User: How can a small protein grip a site made largely of loops, where greasy side chains lie beside acidic ones and backbone groups need hydrogen-bond partners? The target is a GGDEF domain-containing protein from an Actinomycetota bacterium, and the binder is a helical minibinder of 65 residues.

Target: MSELIFDELTGLMTPYHFYESAKRLRSWADRKGQPLSLISIRIPFLADDDLVACARSLNSELRGGDLLARMGNFVFVLLLVGDETSAGHLVFRLSHTIKPQLAFESTWLSRDEDISVGLDRLSV

Starting binder: SIFFDKLEEIMRKALELLPTKSAEELREFLISEMKKHGKLFKYDIEYVKKMSDEEIEKNIKNYFQ

Co-folded model of the target and the binder:
């Protein structure tokens, strides 16, 4: 697995891969008139095995178009094809499905807004 | 959230101790601090107990990175 594309521990996207994939997803979503939302996921202090299990559980709850990345050692970011209501429903389901206590924050991305601006709103 | 606010406080203290304390001392510090908050860290204490010494030191070092 390329370390440039995937995080060696969790198998999640690296920040580099996330930014590149997010550009492509934004272009697709704009063409289809689909909204995008960012969700930050703060992780408690976990052993490596539990962090890996957490990443796998989160991945299993996503649709194929959604992106999940390890943006900090204990911070994941999700780019969801969905509006603020869809993000809220997903956050509710994840918070009741995923074993460790997680903190979620979400923001809707306006058209043509740089992904980094949305990440700044989430303090990522 | 109150959980992550308190966790961050604990982890910052642990980070300050990292250069001078053994992994076992850091583990006991984390558990002691978590117990001060009643049931808030009930499961987290178990996570800390199960970590290897290497994981304790690495994850304290890396928590804010």
């Amino acid at each position: 697995m390329s370390e440039l594309i995937f995080d060696e521990l969790t198998g999640l996207m690296t920040p580099y891969h996330f930014y590149e994939s997010a550009k492509r997803l934004r272009s697709w979503a704009d063409r289809k008139g689909q909204p995008l939302s960012l969700i930050s996921i703060r992780i408690p202090f976990l052993a490596d095995d539990d962090l890996v299990a957490c990443a796998r559980s989160l991945n299993s709850e996503l649709r194929g178009g959604d992106l999940l990345a390890r943006m900090g050692n204990f911070v994941f970011v999700l780019l969801l094809v969905g509006d603020e209501t869809s993000a809220g429903h997903l956050v509710f389901r994840l918070s009741h499905t995923i074993k460790p206590q997680l903190a979620f924050e979400s923001t809707w991305l306006s058209r043509d807004e740089d992904i980094s601006v949305g990440l700044d709103r989430l303090s990522v | 959230s109150i959980f992550f606010d308190k966790l961050e406080e604990i982890m910052r203290k642990a980070l300050e101790l990292l250069p001078t304390k053994s992994a076992e001392e850091l583990r006991e510090f984390l558990i002691s601090e978590m117990k001060k908050h009643g049931k808030l860290f009930k499961y987290d204490i178990e996570y800390v107990k199960k970590m290897s010494d290497e994981e304790i030191e690495k994850n304290i070092k890396n928590y804010f990175q």

Advisor: It has to cover the nonpolar surface without stranding the polar groups. The target presents Pro44, Phe45, Leu46, Ala47 and Phe74, with Asp48 and Asp50 alongside. All the structures and binding effects described here are computed predictions, not laboratory measurements.

User: What does E55S, in the binder's fourth helix, do in the first round?

Advisor: Predicted affinity falls. Binder Glu55 rests against target Ala47 and hydrogen-bonds to the Asp48 backbone, despite the nearby like charge. Serine removes that repulsion but may be too short to keep those contacts. Its pose is uncertain, and the start remains the running best.

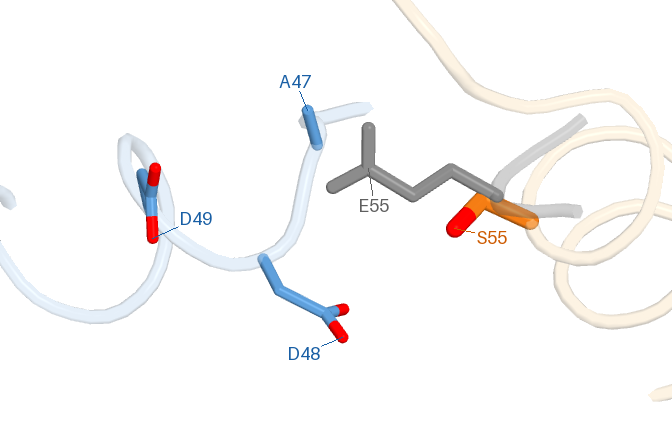
E55S near target Ala47, Asp48 and Asp49, with the old side chain gray, the new one orange and target residues blue. Dashes in these pictures mark polar contacts in a single prediction; the discussion ignores those that don't recur across predictions.

User: What about F4L in the first helix with N59D in the fourth?

Advisor: The pair is far inferior by the score, with no reliable placement. Binder Phe4 lies against target residues Arg42 to Pro44 and Gln101 to Ala103, while binder Asn59 hydrogen-bonds to the target's Leu46 backbone. Leucine offers less surface, and aspartate's side chain cannot donate a hydrogen bond, so either could be responsible.

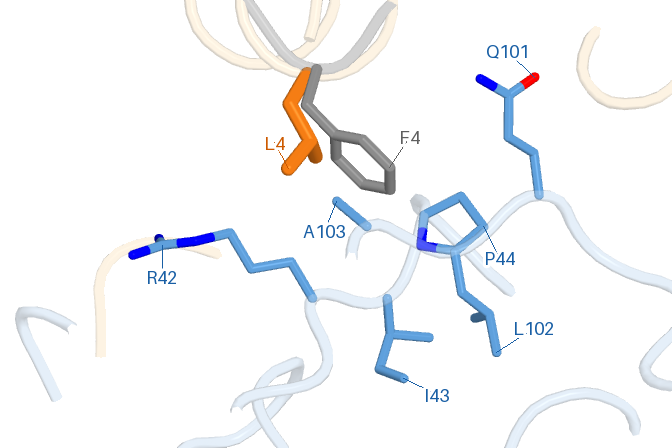
F4L, overlaid on the earlier pose, among target Arg42 to Pro44 and Gln101 to Ala103.

User: And D44I, in the third helix?

Advisor: Predicted affinity falls sharply, and the binding pose becomes doubtful. Binder Asp44 only grazes target Pro44, so its contacts do not explain the loss.

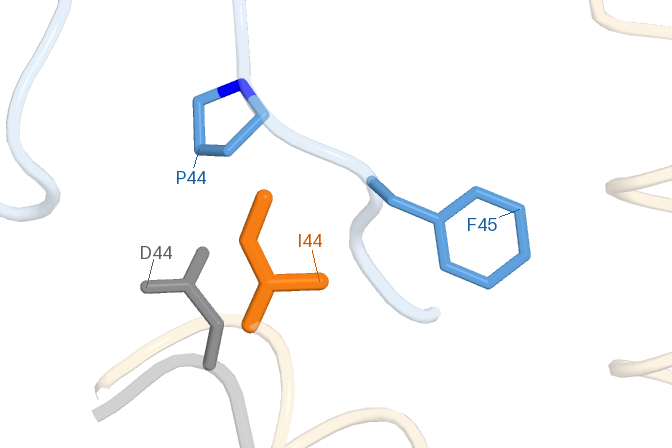
D44I beside target Pro44 and Phe45.

User: How does F3T, in the first helix, fare with E55Y?

Advisor: By the score, it is far inferior. Binder Phe3 covers target Pro44 and Gln101, which a small threonine would probably do poorly, while tyrosine puts a bulky ring at position 55. With no dependable pose, neither swap can be singled out.

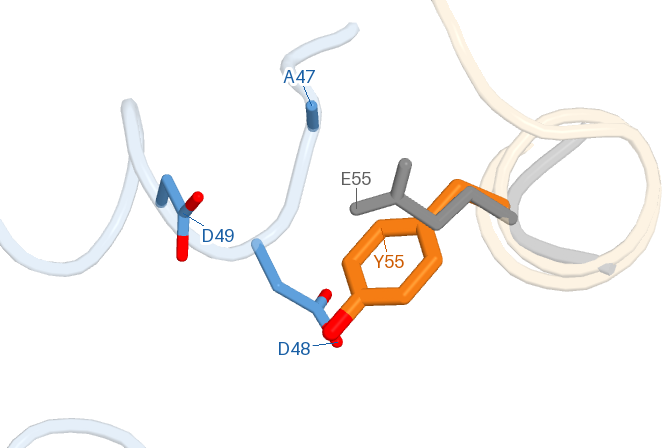
E55Y, overlaid on the earlier pose, near target Ala47, Asp48 and Asp49.

User: What does R12K do in the first helix?

Advisor: Predicted affinity rises, making this the running best. Neither arginine nor lysine holds a steady target contact here. Elsewhere, binder Lys50 now meets target Ala47, and binder Glu55 settles against target Asp48. The effect appears indirect, and its cause is unclear.

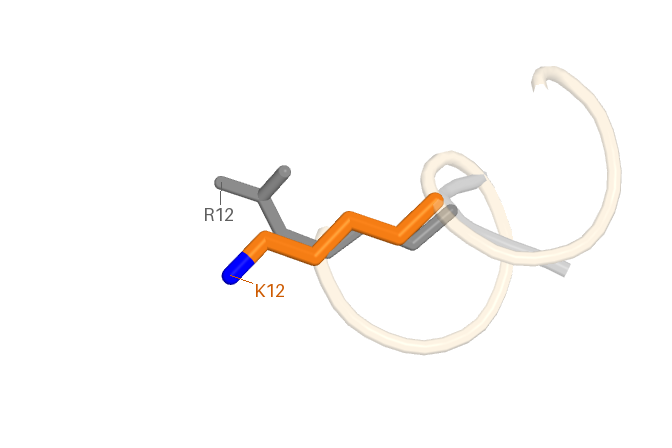
R12K, with no target residue close enough to draw.

User: With Lys12 carried forward, what about L7F in the same helix?

Advisor: That swap is far inferior by the score. Binder Leu7 sits against target Pro44, whereas the variant has no trustworthy pose. Both side chains are hydrophobic, so the larger, rigid ring may simply not fit.

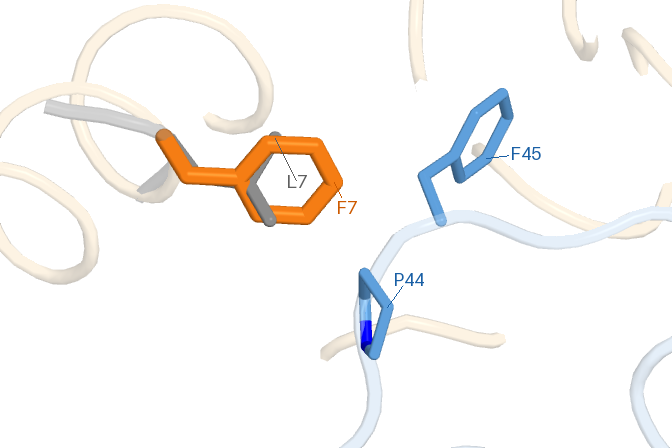
L7F, overlaid on the earlier pose, beside target Pro44 and Phe45.

User: Suppose K50N in the third helix accompanies Y63W in the fourth?

Advisor: Predicted affinity falls steeply, leaving the placement uncertain. In the running best, binder Lys50 touches target Ala47 and forms a salt bridge with Asp50, while binder Tyr63 leans on target Phe45 and Phe74. Losing the charge, enlarging the ring, or both could account for it.

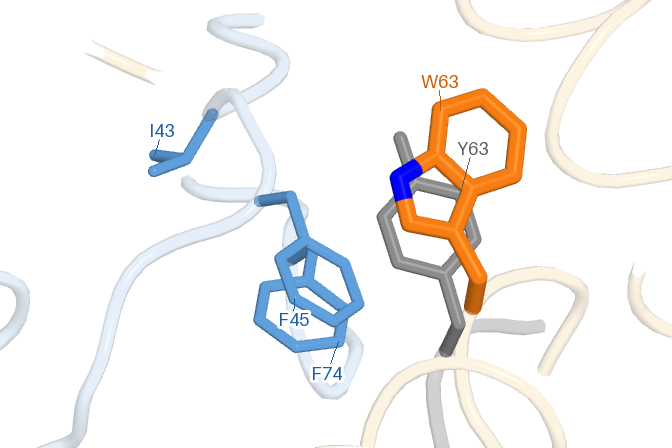
Y63W near target Ile43, Phe45 and Phe74.

User: What of the neighboring swaps E55A and I56V?

Advisor: Together they are far inferior by the score, and no clear pose emerges. Alanine cannot reproduce the glutamate's hydrogen bond to the target's Asp48 backbone. Binder Ile56 only brushes target Phe45, though shortening it might disturb the binder's own packing.

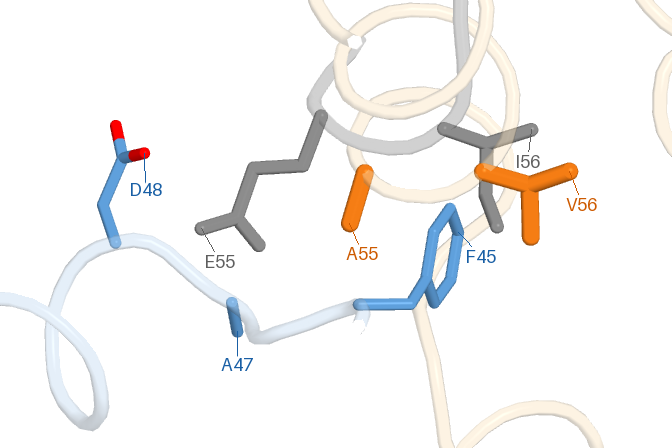
E55A and I56V near target Phe45, Ala47 and Asp48.

User: And L30M, in the second helix, with Y63E?

Advisor: There is a large fall in predicted affinity. Binder Leu30 and Tyr63 both contact target Phe45, and the tyrosine also meets Phe74. The new pose is unreliable, but a carboxylate beside those rings is plausibly costly. The more flexible methionine may contribute too.

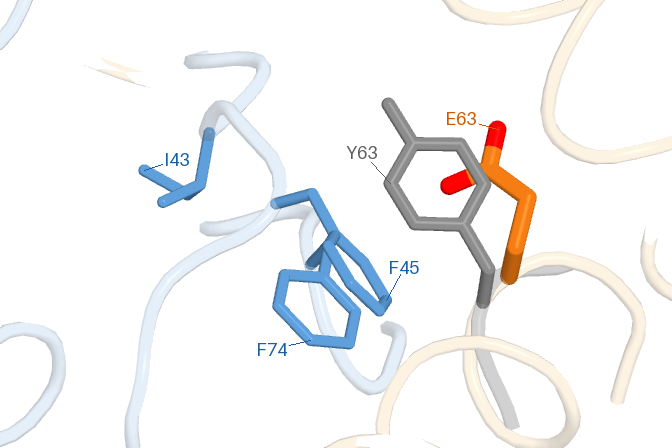
Y63E, overlaid on the earlier pose, near target Ile43, Phe45 and Phe74.

User: How does a round with D44E go?

Advisor: It comes out far inferior by the score, without a settled pose. Binder Asp44 hardly reaches target Pro44, yet neither isoleucine nor an acid one carbon longer can replace it. Aspartate may support the binder's local shape, though the contacts cannot show that.

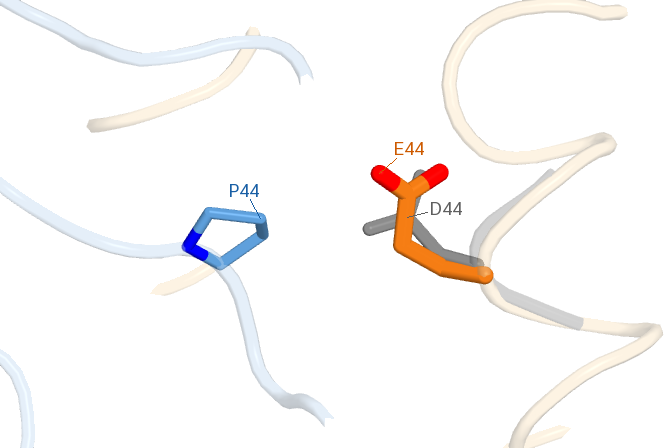
D44E, overlaid on the earlier pose, beside target Pro44.

User: What happens with Y47R, in the third helix, plus N59Q?

Advisor: Predicted affinity rises greatly, and both swaps enter the running best. Binder Arg47 keeps tyrosine's contact with target Leu46 and adds a salt bridge to Asp50. Binder Gln59 retains asparagine's contacts with target Phe45, Phe74 and the Leu46 backbone, and its longer amide side chain also hydrogen-bonds to Asp48.

Meanwhile, binder Lys50 lets go of target Ala47 and Asp50, and binder Met51 leaves target Leu46. The new links to the acids probably outweigh those losses, but the credit cannot be divided between the swaps.

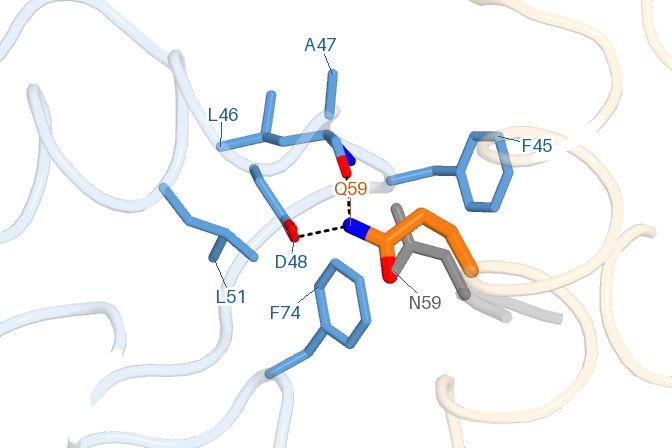
N59Q among target Phe45, Leu46, Asp48 and Phe74.

User: From there, what does F4Q do?

Advisor: It is far inferior by the score and cannot be placed with confidence. This round isolates binder Phe4, whose ring spans the target surface around Pro44 and Leu102. That patch seems to need a broad aromatic face, which would also fit the earlier result involving leucine.

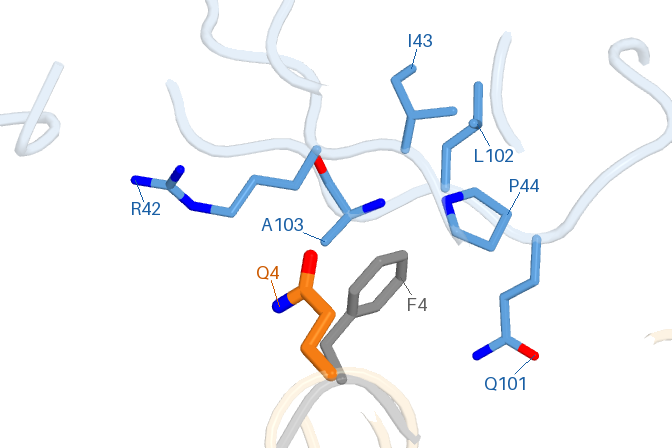
F4Q, overlaid on the earlier pose, among target Arg42 to Pro44 and Gln101 to Ala103.

User: And E55F?

Advisor: Predicted affinity falls a long way. Binder Glu55 at this stage just rests on target Ala47, and the variant's pose is unresolved. A large nonpolar ring probably suits this edge beside target Asp48 poorly.

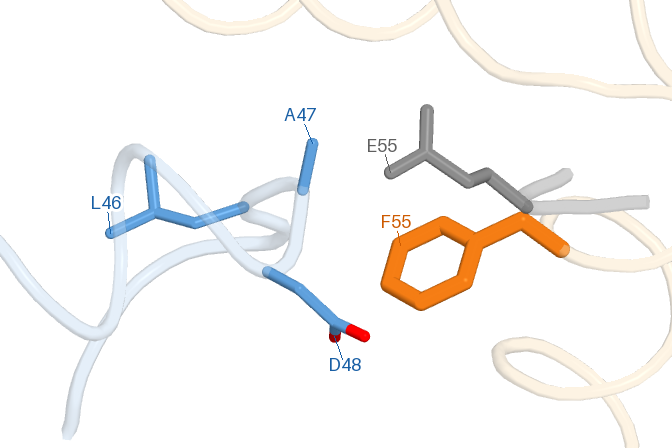
E55F near target Leu46, Ala47 and Asp48.

User: What about R47T with Q59N?

Advisor: This combination is far inferior by the score. Binder Thr47 still touches target Leu46, and binder Asn59 keeps the ring contacts and backbone hydrogen bond. However, their links to target Asp50 and Asp48, respectively, disappear. Binder Lys50 regains its salt bridge to Asp50, apparently without making up the difference.

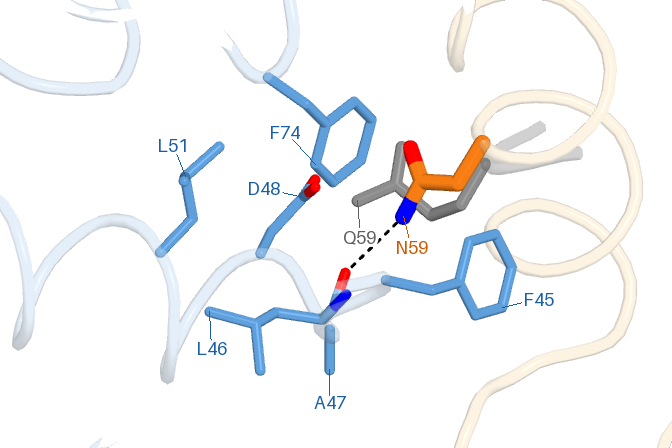
Q59N among target Phe45, Leu46, Asp48 and Phe74.

User: How do N62D and Y63V fare in the fourth helix?

Advisor: Predicted affinity falls heavily, with no convincing pose. Binder Asn62 lies against target Asn73 and bonds to it through the backbone. Binder Tyr63 covers target Phe45 and Phe74 and hydrogen-bonds to the Ile43 backbone. Valine has neither its reach nor its hydroxyl, although the new charge at position 62 could also matter.

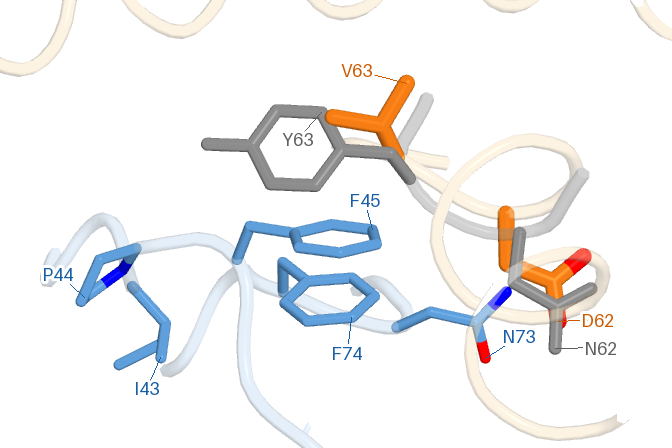
Y63V and N62D, overlaid on the earlier pose, near target Ile43, Phe45, Asn73 and Phe74.

User: And L7I with N62Q?

Advisor: By the score, the result is far inferior. Isoleucine moves a branch toward the backbone where binder Leu7 meets target Pro44, and glutamine lengthens the side chain facing target Asn73. Shape may matter at either spot, but the pose is too uncertain to say which.

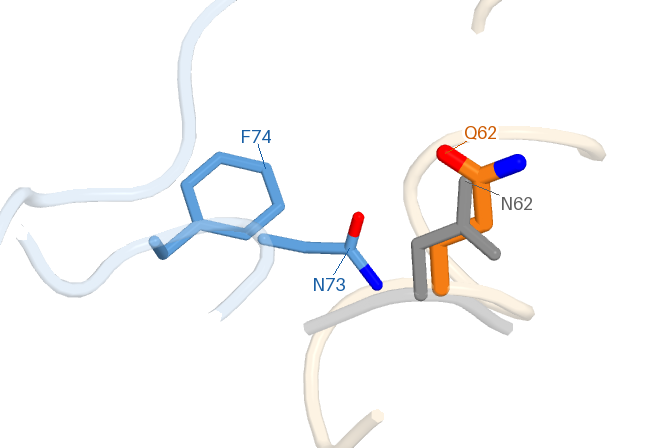
N62Q beside target Asn73 and Phe74.

User: What comes of R47K with I56K?

Advisor: Predicted affinity falls sharply. Binder Lys47 preserves the contact with target Leu46 and the salt bridge to Asp50, and binder Lys56 skims target Phe45 as isoleucine does. However, binder Leu30 loses touch with Phe45. A charge at position 56 may unsettle the hydrophobic packing, though neither swap is tested alone.

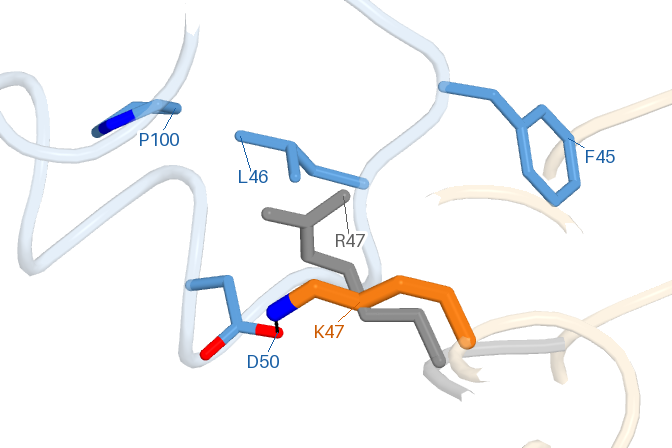
R47K near target Phe45, Leu46, Asp50 and Pro100.

User: What does F3Y do?

Advisor: It is superior by the score and joins the running best. Binder Tyr3 covers target Pro44 and Gln101 as phenylalanine does, with no hydrogen bond to the target apparent for its hydroxyl. Binder Arg47 actually loses its salt bridge to target Asp50, so the contacts leave this gain unexplained.

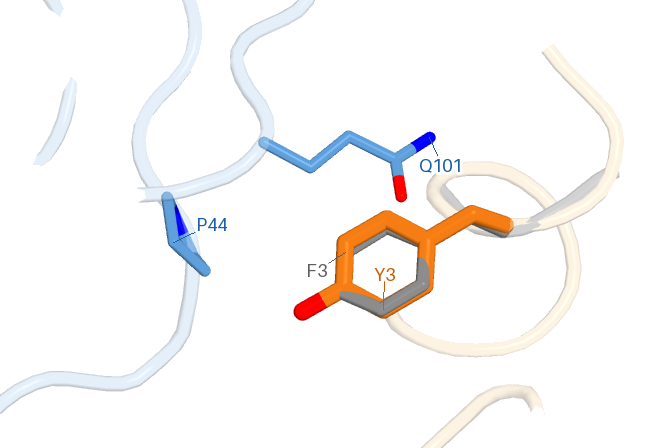
F3Y beside target Pro44 and Gln101.

User: And K39D, in the third helix, with E55N?

Advisor: Predicted affinity rises, and both swaps are kept. Binder Glu55 by now only grazes target Ala47 and Asp48, whereas Asn55 nestles against both and hydrogen-bonds to the Asp48 backbone. A neutral amide plausibly supplies that bond without charge repulsion. Binder position 39 has no stable target contact before or after, but its charge reversal could still contribute.

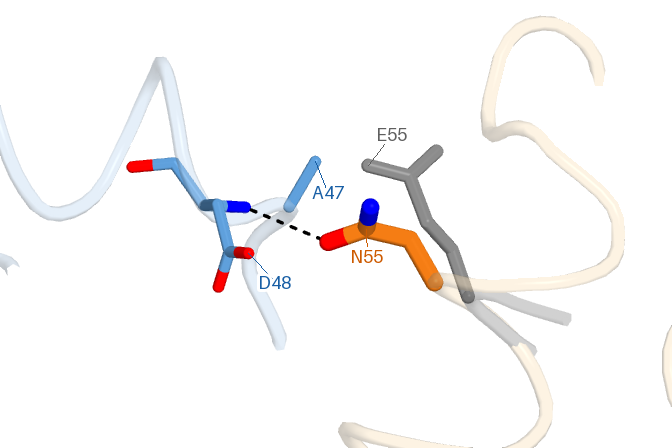
E55N beside target Ala47 and Asp48.

User: Which design is best overall?

Advisor: The one carrying F3Y, R12K, K39D, Y47R, E55N and N59Q. It is far superior to the start by the score, and its interface is predicted with confidence.

Final binder: SIYFDKLEEIMKKALELLPTKSAEELREFLISEMKKHGDLFKYDIERVKKMSDENIEKQIKNYFQ

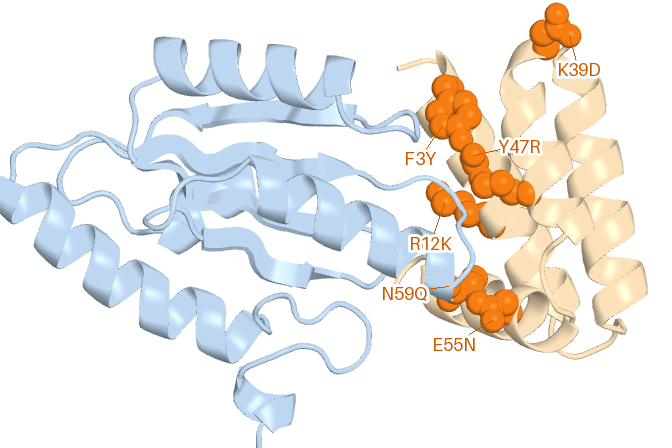
The whole final complex, with the target pale blue, the binder pale orange and side chains that differ from the start as orange spheres.

User: So what does this target want from a binder?

Advisor: The predictions favor a hydrophobic cradle for target Phe45, built from binder Met11, Leu30, Val48, Met51, Ile60 and Tyr63. Around target Pro44, they favor binder Tyr3, Phe4 and Leu7.

At the acidic edge, they prefer binder Arg47 together with Gln59, although the arginine's salt bridge does not persist. Binder Lys58 pairs with target Asp48, and position 55 seems to suit a polar side chain able to reach that residue's backbone, such as asparagine. Binder Asn62 and Gln65 hold target Asn73 through backbone hydrogen bonds.

They disfavor replacing binder Phe4 or Asp44 and putting bulky rings at positions 7 or 55. Paired swaps also caution against losing the ring at position 3, changing Tyr63 or charging position 56. Even a chemically similar side chain can carry a large predicted cost when its length or shape differs.